Side-chain edits in a minibinder for a GNAT family N-acetyltransferase

Our target is a GNAT family N-acetyltransferase from Pseudomonadota.

Target sequence: MKVRKALLTDAESVSKLLGQLGYQASPKLIRDKLEALELSARDAVLLAQDGKNIIGVMSLHVLELFHQPGRLGRITSLVIDDDFRGQGVGAMLVSAADAFFIEQLCVRAEVTSSDHRIQAHTFYQQQGYAVDERRFVKRYDSSEAQYV

Starting binder sequence: SKKKRRKEQVVTQDIKDDNGDTLKVVGVLIRMGPVRYILVLVYKDKNGEDSFAVNAFKRKKDSDEDVSDDEIRRMIKKLTMKHLAEQ

Backbone model:
């Protein structure tokens, strides 16, 4: 098993993995996102790979904290192939996130996940994340589903 | 008692590459079971881009103690040099 940064040529494989898990992310959408993030030193899209198969994807982002020293790391997506669950792929990817955030001088990390499965909460707690419910959300575009 | 092995150990280390330039490598060792471990590392390559390497391994016996920082440093150096040679 291997962890590496995603390349533009990975867009089809990533789109296929996301589709298996119910996300509607076309290869074009994924390619456009990879292009937008490619030049950023503060963002990374990581893949877990088993042979030629892409079995996991994770997006990492780093923000400056205006009011204190250091930075904030954020995981915005973490998706693992269901056939590879329980094999340490998630722990490997989150450990890669920890290494990246430490290199980027982050003082804490947060995860935002739309995965409502109860095992996802247990997983993040096992990786050292604590629940924090003080987040407010505002939506600006109710036509998000039309961007395909 | 508070004698629990850490789930995760972080070691940062400077390693000289083939050109004599210093690489700052961040290594994370995670314990996956009684004897199963994963080492993940990150460093910036010659182009300033983040490079990742991973090694999954087993120790001979379960132990009450954390893997020492010196042993982790040796593993980080070995994995870094292997990964650089494969580039």
């Amino acid at each position: 098993m291997k962890v590496r940064k995603a390349l533009l040529t990975d867009a089809e494989s990533v789109s296929k993995l996301l589709g298996q898990l119910g996300y509607q992310a076309s290869p074009k959408l994924i390619r456009d996102k990879l292009e937008a993030l490619e030049l950023s030193a503060r963002d990374a899209v990581l893949l877990a790979q088993d042979g030629k198969n892409i079995i996991g994807v994770m997006s990492l982002h780093v923000l400056e904290l205006f009011h204190q020293p250091g930075r904030l790391g954020r995981i915005t997506s973490l998706v693992i192939d269901d056939d590879f669950r329980g094999q340490g792929v998630g722990a490997m990817l989150v450990s890669a996130a920890d290494a990246f955030f430490i290199e980027q001088l982050c003082v804490r990390a947060e995860v935002t996940s739309s995965d409502h499965r109860i095992q996802a909460h247990t997983f993040y707690q096992q990786q050292g994340y604590a629940v924090d419910e003080r987040r407010f959300v505002k939506r600006y575009d109710s036509s998000e589903a039309q961007y395909v | 008692s508070k004698k629990k092995r850490r789930k995760e150990q972080v070691v940062t280390q400077d390693i000289k590459d083939d050109n004599g330039d210093t690489l700052k490598v961040v290594g994370v060792l995670i314990r996956m079971g009684p004897v199963r471990y994963i080492l993940v590392l990150v460093y910036k390559d010659k182009n300033g881009e983040d490079s990742f390497a991973v090694n999954a391994f087993k120790r001979k016996k379960d132990s009450d103690e954390d893997v020492s920082d010196d042993e982790i440093r040796r593993m980080i150096k070995k994995l870094t040099m292997k990964h650089l040679a494969e580039q």

Every structure described here, and every gain, loss or lack of change in binding, is computed rather than measured.

Trial 1. V28L: predicted binding deteriorates versus the parent, meaning our best design so far, here the starting one. The binder's Val28, on its second strand, rests against Asp98 and Ala99 in a target helix. With leucine, the binder cannot be placed reliably, so we have no new contacts to inspect. Perhaps this parent has no room for the longer side chain.

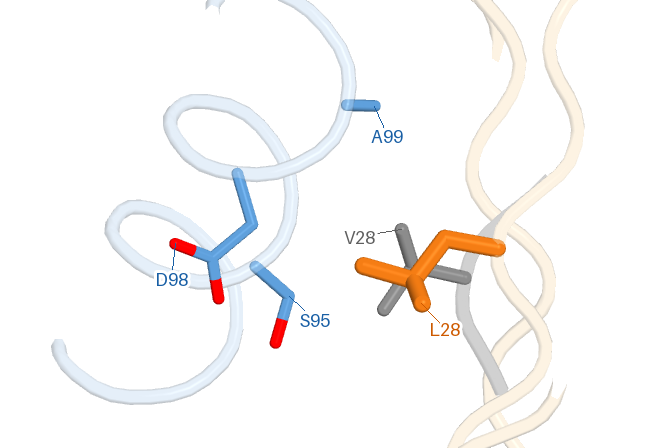
The V28L site, with the old side chain in gray, the new one in orange, and target Ser95, Asp98 and Ala99 in blue. These views use one predicted model apiece and draw its polar contacts as dashes; the discussion ignores those that don't recur across predictions.

Trial 2. Following K44Y and V54F together, the binder is predicted to bind less tightly. In the parent, Lys44 on the third strand forms a salt bridge with target Glu103, and Val54 on the fourth meets target Val3 and Met92. The variant has no dependable modelled complex. Lost charge or added aromatic bulk could be responsible, and we cannot separate them.

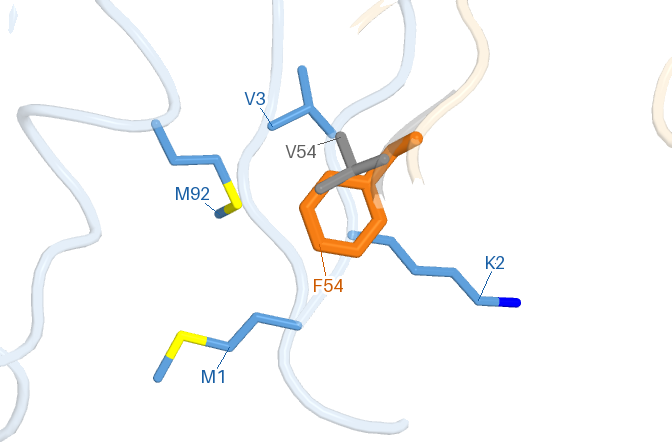
V54F is shown with target Met1, Lys2, Val3 and Met92.

Trial 3. One would expect the V26K variant to bind more weakly than the parent. The binder's Val26, on the second strand, lies against target Ala99, Ile102 and Glu103. Lysine could in principle pair with that glutamate, but no convincing arrangement emerges. Its charge may be unwelcome beside the two nonpolar residues.

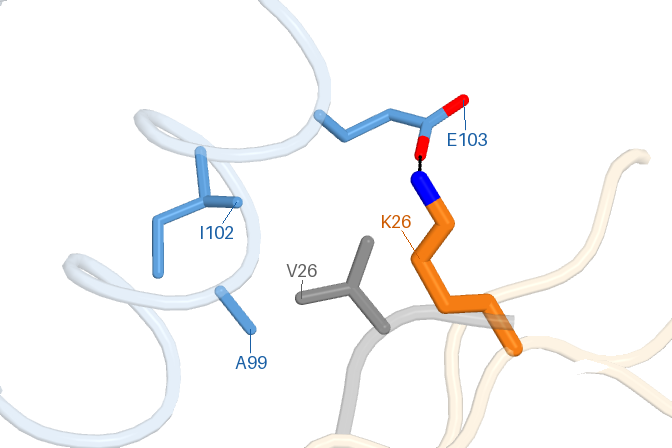
V26K appears beside target Ala99, Ile102 and Glu103.

Trial 4. The V26L change seems to hurt predicted binding. Leucine preserves the nonpolar character that suits target Ala99 and Ile102, yet the binder's placement is again uncertain. Charge alone cannot explain both substitutions, so valine's compact, strand-favoring shape may be what matters.

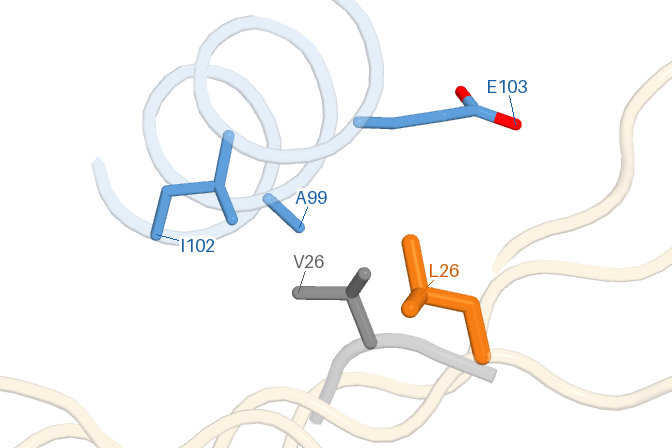
V26L is drawn with target Ala99, Ile102 and Glu103.

Trial 5. K44H: computed binding falls below the parent's. Histidine is shorter than lysine and mostly uncharged at neutral pH, so it would probably give up the salt bridge to target Glu103. That remains an inference, because the modelled complex is too uncertain to read. The starting design is still our parent.

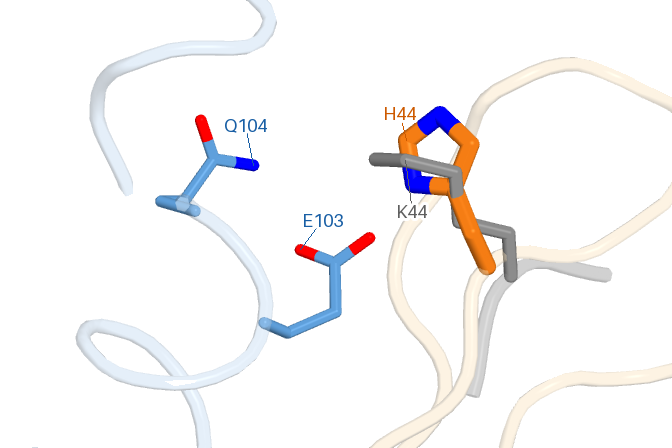
Here is K44H with target Glu103 and Gln104.

Trial 6. Following V40A, the binder is predicted to bind far more tightly. Its Val40, on the third strand, presses against target Ser95 and Ala96, whereas alanine touches only Ser95. Binder Ile38 picks up target Ala91, while binder Val26 lets go of target Ala99 and binder Phe52 leaves target Val3 and Ala96. Notice that the design improves while shedding contacts. A plausible reading is that valine crowds the helix and alanine lets the sheet settle against it. We carry V40A forward.

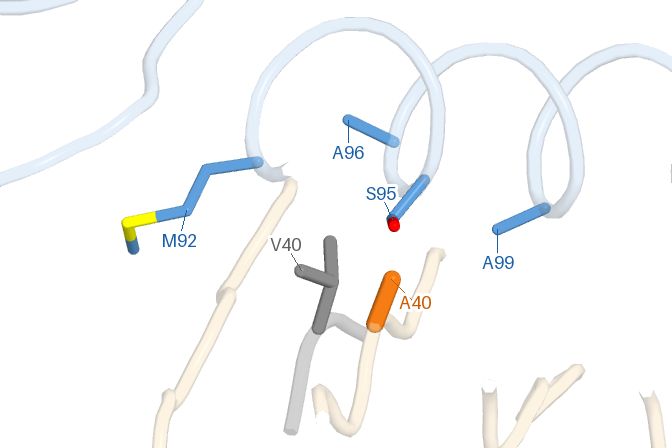
V40A is shown among target Met92, Ser95, Ala96 and Ala99.

Trial 7. One would expect the V54L variant to bind far more weakly than this new parent. Leucine keeps valine's contacts with target Val3 and Met92 and adds Ala96, while binder Val28 gains target Ile102. Those contacts do not explain the drop. Leucine may fit awkwardly in a space sized for valine, which would also agree with the loss when phenylalanine is one of two edits. Valine stays.

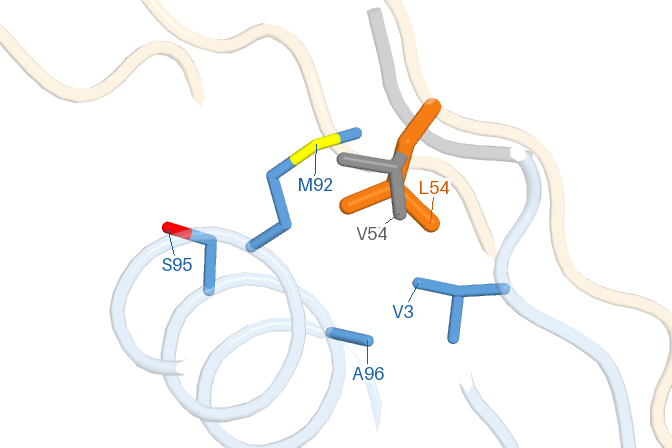
V54L appears with target Val3, Met92, Ser95 and Ala96.

Trial 8. The I30K change seems to help predicted binding. The binder's Ile30, on the second strand, simply leans on target Ser95. Lysine retains that contact and adds a salt bridge to target Asp98 and a hydrogen bond to target Gln127. This polar patch probably rewards a side chain with a hydrocarbon stem for packing and a charged tip for pairing. I30K joins the parent.

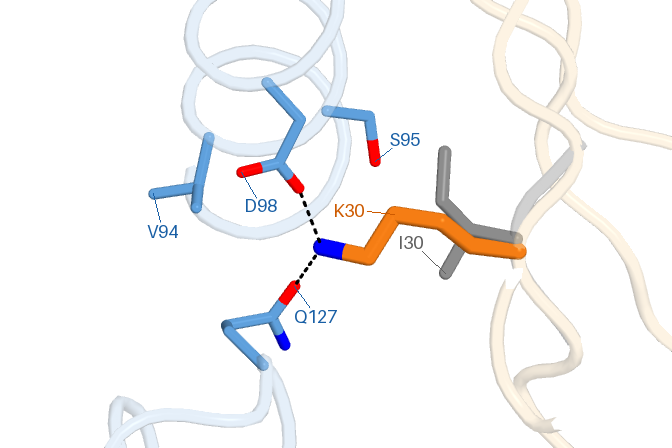
I30K is drawn beside target Val94, Ser95, Asp98 and Gln127.

Trial 9. V28L, now on the updated parent: predicted binding holds steady. Leucine keeps target Asp98 and Ala99 and reaches Ile102, and binder Lys30 gains a hydrogen bond to target Ser95. Meanwhile, binder Val26 loses target Ile102, and binder Lys44 loses its bridge to target Glu103, so gains and losses may cancel. We keep the parent, noting that an edit harmful in the starting design is tolerated here.

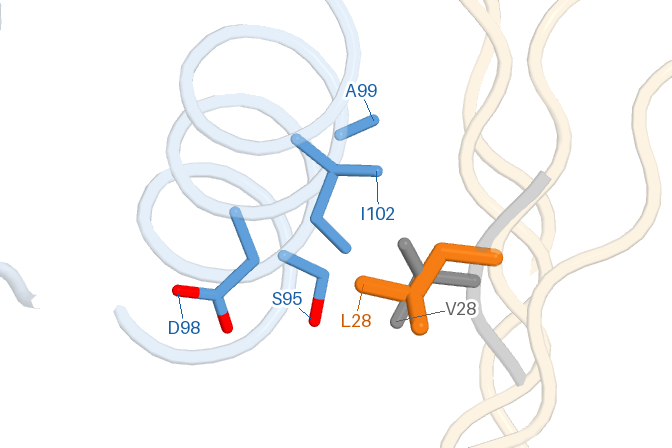
V28L is shown with target Ser95, Asp98, Ala99 and Ile102.

Trial 10. Following E8K, the binder is expected to bind about as tightly as the parent. Its Glu8, on the first strand, sits near the similarly negative target Asp98. Reversing the charge removes that apparent conflict, but lysine finds no lasting partner. Perhaps water already screens the repulsion. Glutamate remains.

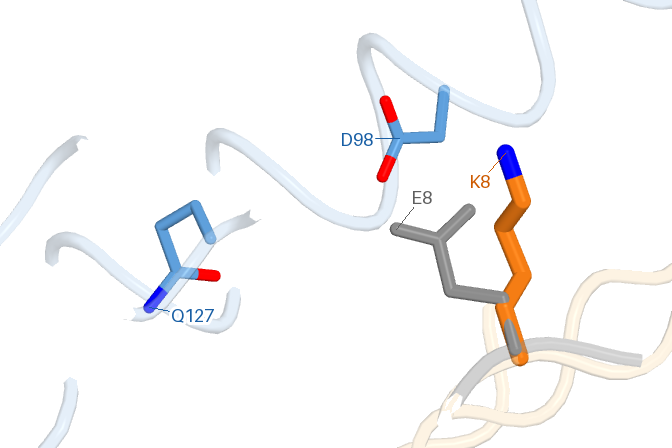
Here is E8K with target Asp98 and Gln127.

Trial 11. One would expect the L41V variant to bind much as the parent does. On the binder's third strand, either side chain only grazes target Ala99, so probably little is at stake. A salt bridge appears elsewhere, between binder Glu86 and target Lys2, without evident benefit. The edit is not kept.

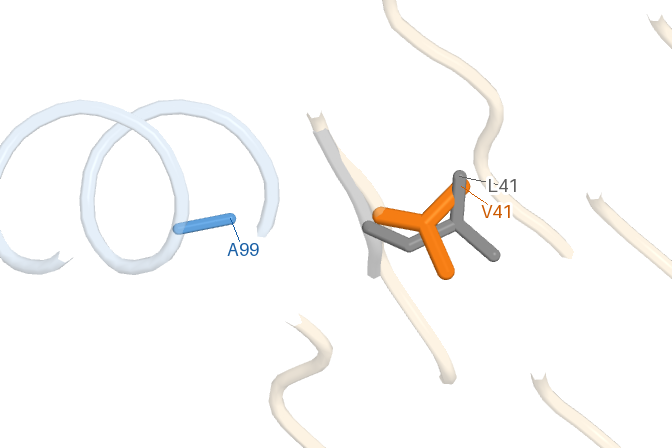
L41V appears alongside target Ala99.

Trial 12. The I38K change seems to hurt predicted binding badly. The binder's Ile38, on the third strand, covers target Ala91 and Met92, and lysine touches the same pair. The likely difference is chemical: these nonpolar neighbors offer nothing to compensate a charge partly withdrawn from water. Compare binder position 30, where the same substitution finds an aspartate. We retain isoleucine.

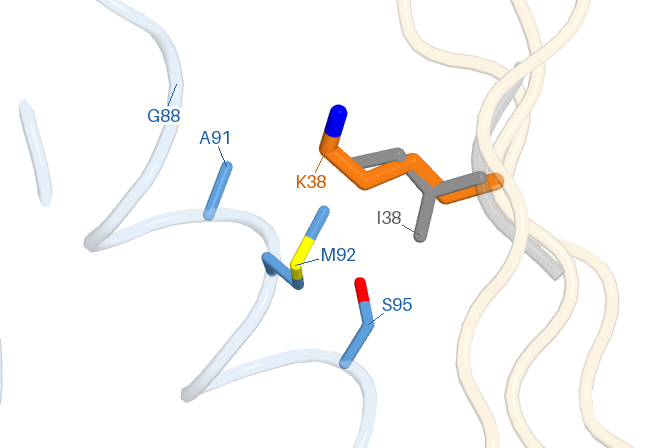
I38K is drawn with target Gly88, Ala91, Met92 and Ser95.

Trial 13. K44R: modelled binding stays level with the parent's. Lysine's salt bridge to target Glu103 gives way to glancing contacts between arginine and target Ala41, Glu103 and Gln104. The bridge itself therefore looks dispensable in this parent, though a nearby positive charge may still be useful. Lysine stays.

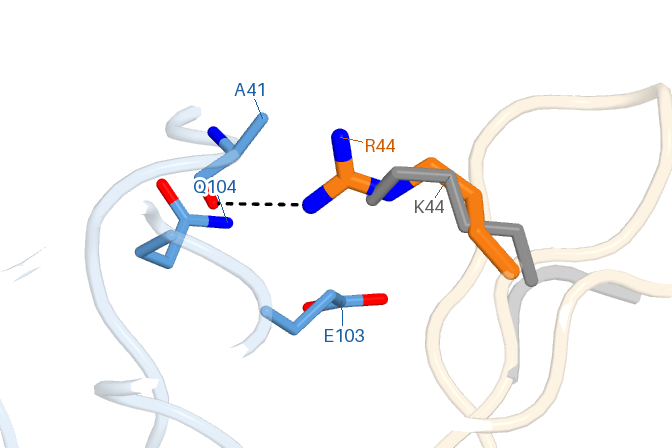
K44R is shown beside target Ala41, Glu103 and Gln104.

Trial 14. Following V28L and Y43I together, the binder is predicted to bind more tightly. Its Leu28 again adds target Ile102 to Asp98 and Ala99, while neither tyrosine nor isoleucine at position 43, on the third strand, holds a contact with the target. Binder Lys30 gains a hydrogen bond to target Ser95, binder Ile38 reaches that serine, and binder Val42 meets target Phe100. Binder Val26 and Asp50 lose target Ile102 and Phe100, respectively. Since V28L alone is neutral on this parent, Y43I appears to contribute, perhaps by adjusting the sheet, but we cannot tell whether it needs the leucine. Both edits go forward.

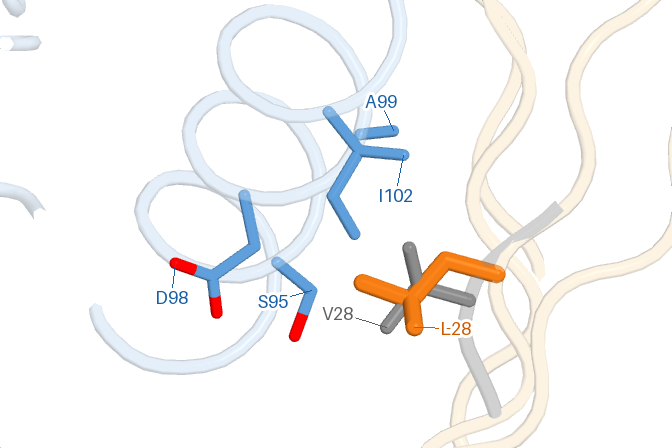
V28L appears among target Ser95, Asp98, Ala99 and Ile102.

Trial 15. One would expect the K30R variant to bind about as tightly as its parent. Arginine preserves the bridge to target Asp98 and the hydrogen bond to Ser95, but loses the packing against Ser95 and the bond to Gln127. Binder Leu28, Ile38 and Val54 also release target Ile102, Ser95 and Ala96, respectively. The conserved charge pair may be what counts most. The parent is unchanged.

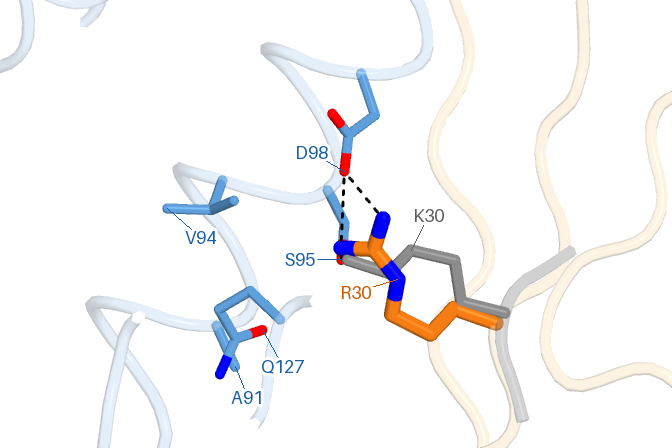
K30R is drawn with target Ala91, Val94, Ser95, Asp98 and Gln127.

Trial 16. The combined K30R and E49Q change seems to do little to predicted binding. The binder's Arg30 still pairs with target Asp98, but leaves Ser95 to lie against target Gln127 and hydrogen-bond to the backbone of Gln126 and Gln127. On the fourth strand, binder Glu49 bridges to target Lys5, whereas glutamine has no regular partner. Binder Leu28 and Val54 again lose target Ile102 and Ala96. With K30R also neutral alone, that lost bridge probably matters little. Neither edit is kept.

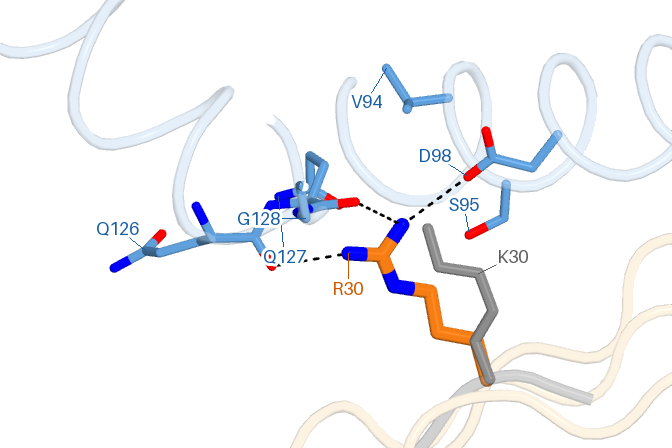
K30R is shown with target Ser95, Asp98, Gln126 and Gln127.

The best design overall comes from trial 14. It carries V28L, I30K, V40A and Y43I, and is predicted to bind far better than the start.

Final binder sequence: SKKKRRKEQVVTQDIKDDNGDTLKVVGLLKRMGPVRYILALVIKDKNGEDSFAVNAFKRKKDSDEDVSDDEIRRMIKKLTMKHLAEQ

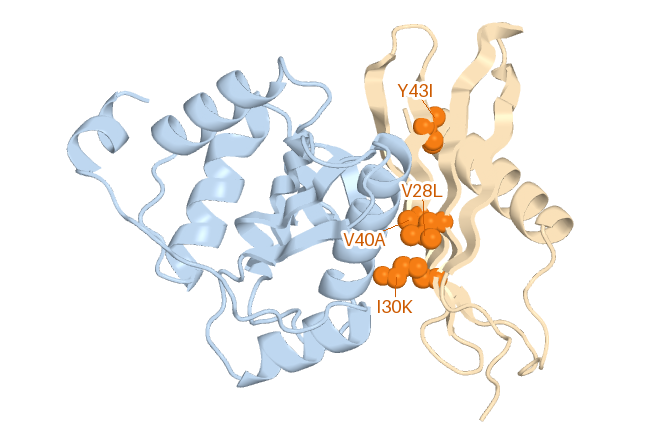
The whole final complex has the target in pale blue, the binder in pale orange, and side chains that differ from the start as orange spheres.

So what does this target want? The predictions favor a sheet fitted closely against the target helix running through Ala91 to Gln104. The clearest preferences on the binder are a small alanine at 40 facing target Ser95, a nonpolar isoleucine at 38 over target Ala91 and Met92, and a compact valine at 54 beside target Val3 and Met92. Binder position 30 favors a positive side chain, lysine or arginine, that reaches target Asp98. Binder Leu28 and Ile43 are favored as a pair, while charge edits at binder positions 8 and 49 make little difference.

The predictions argue against extra bulk at binder positions 40 and 54, and against lysine at 38. They also favor keeping valine at 26 and a positive residue at 44, though more tentatively, since the losses there come only from the starting design. Throughout, matching size and chemistry to the local surface is a better guide than adding contacts.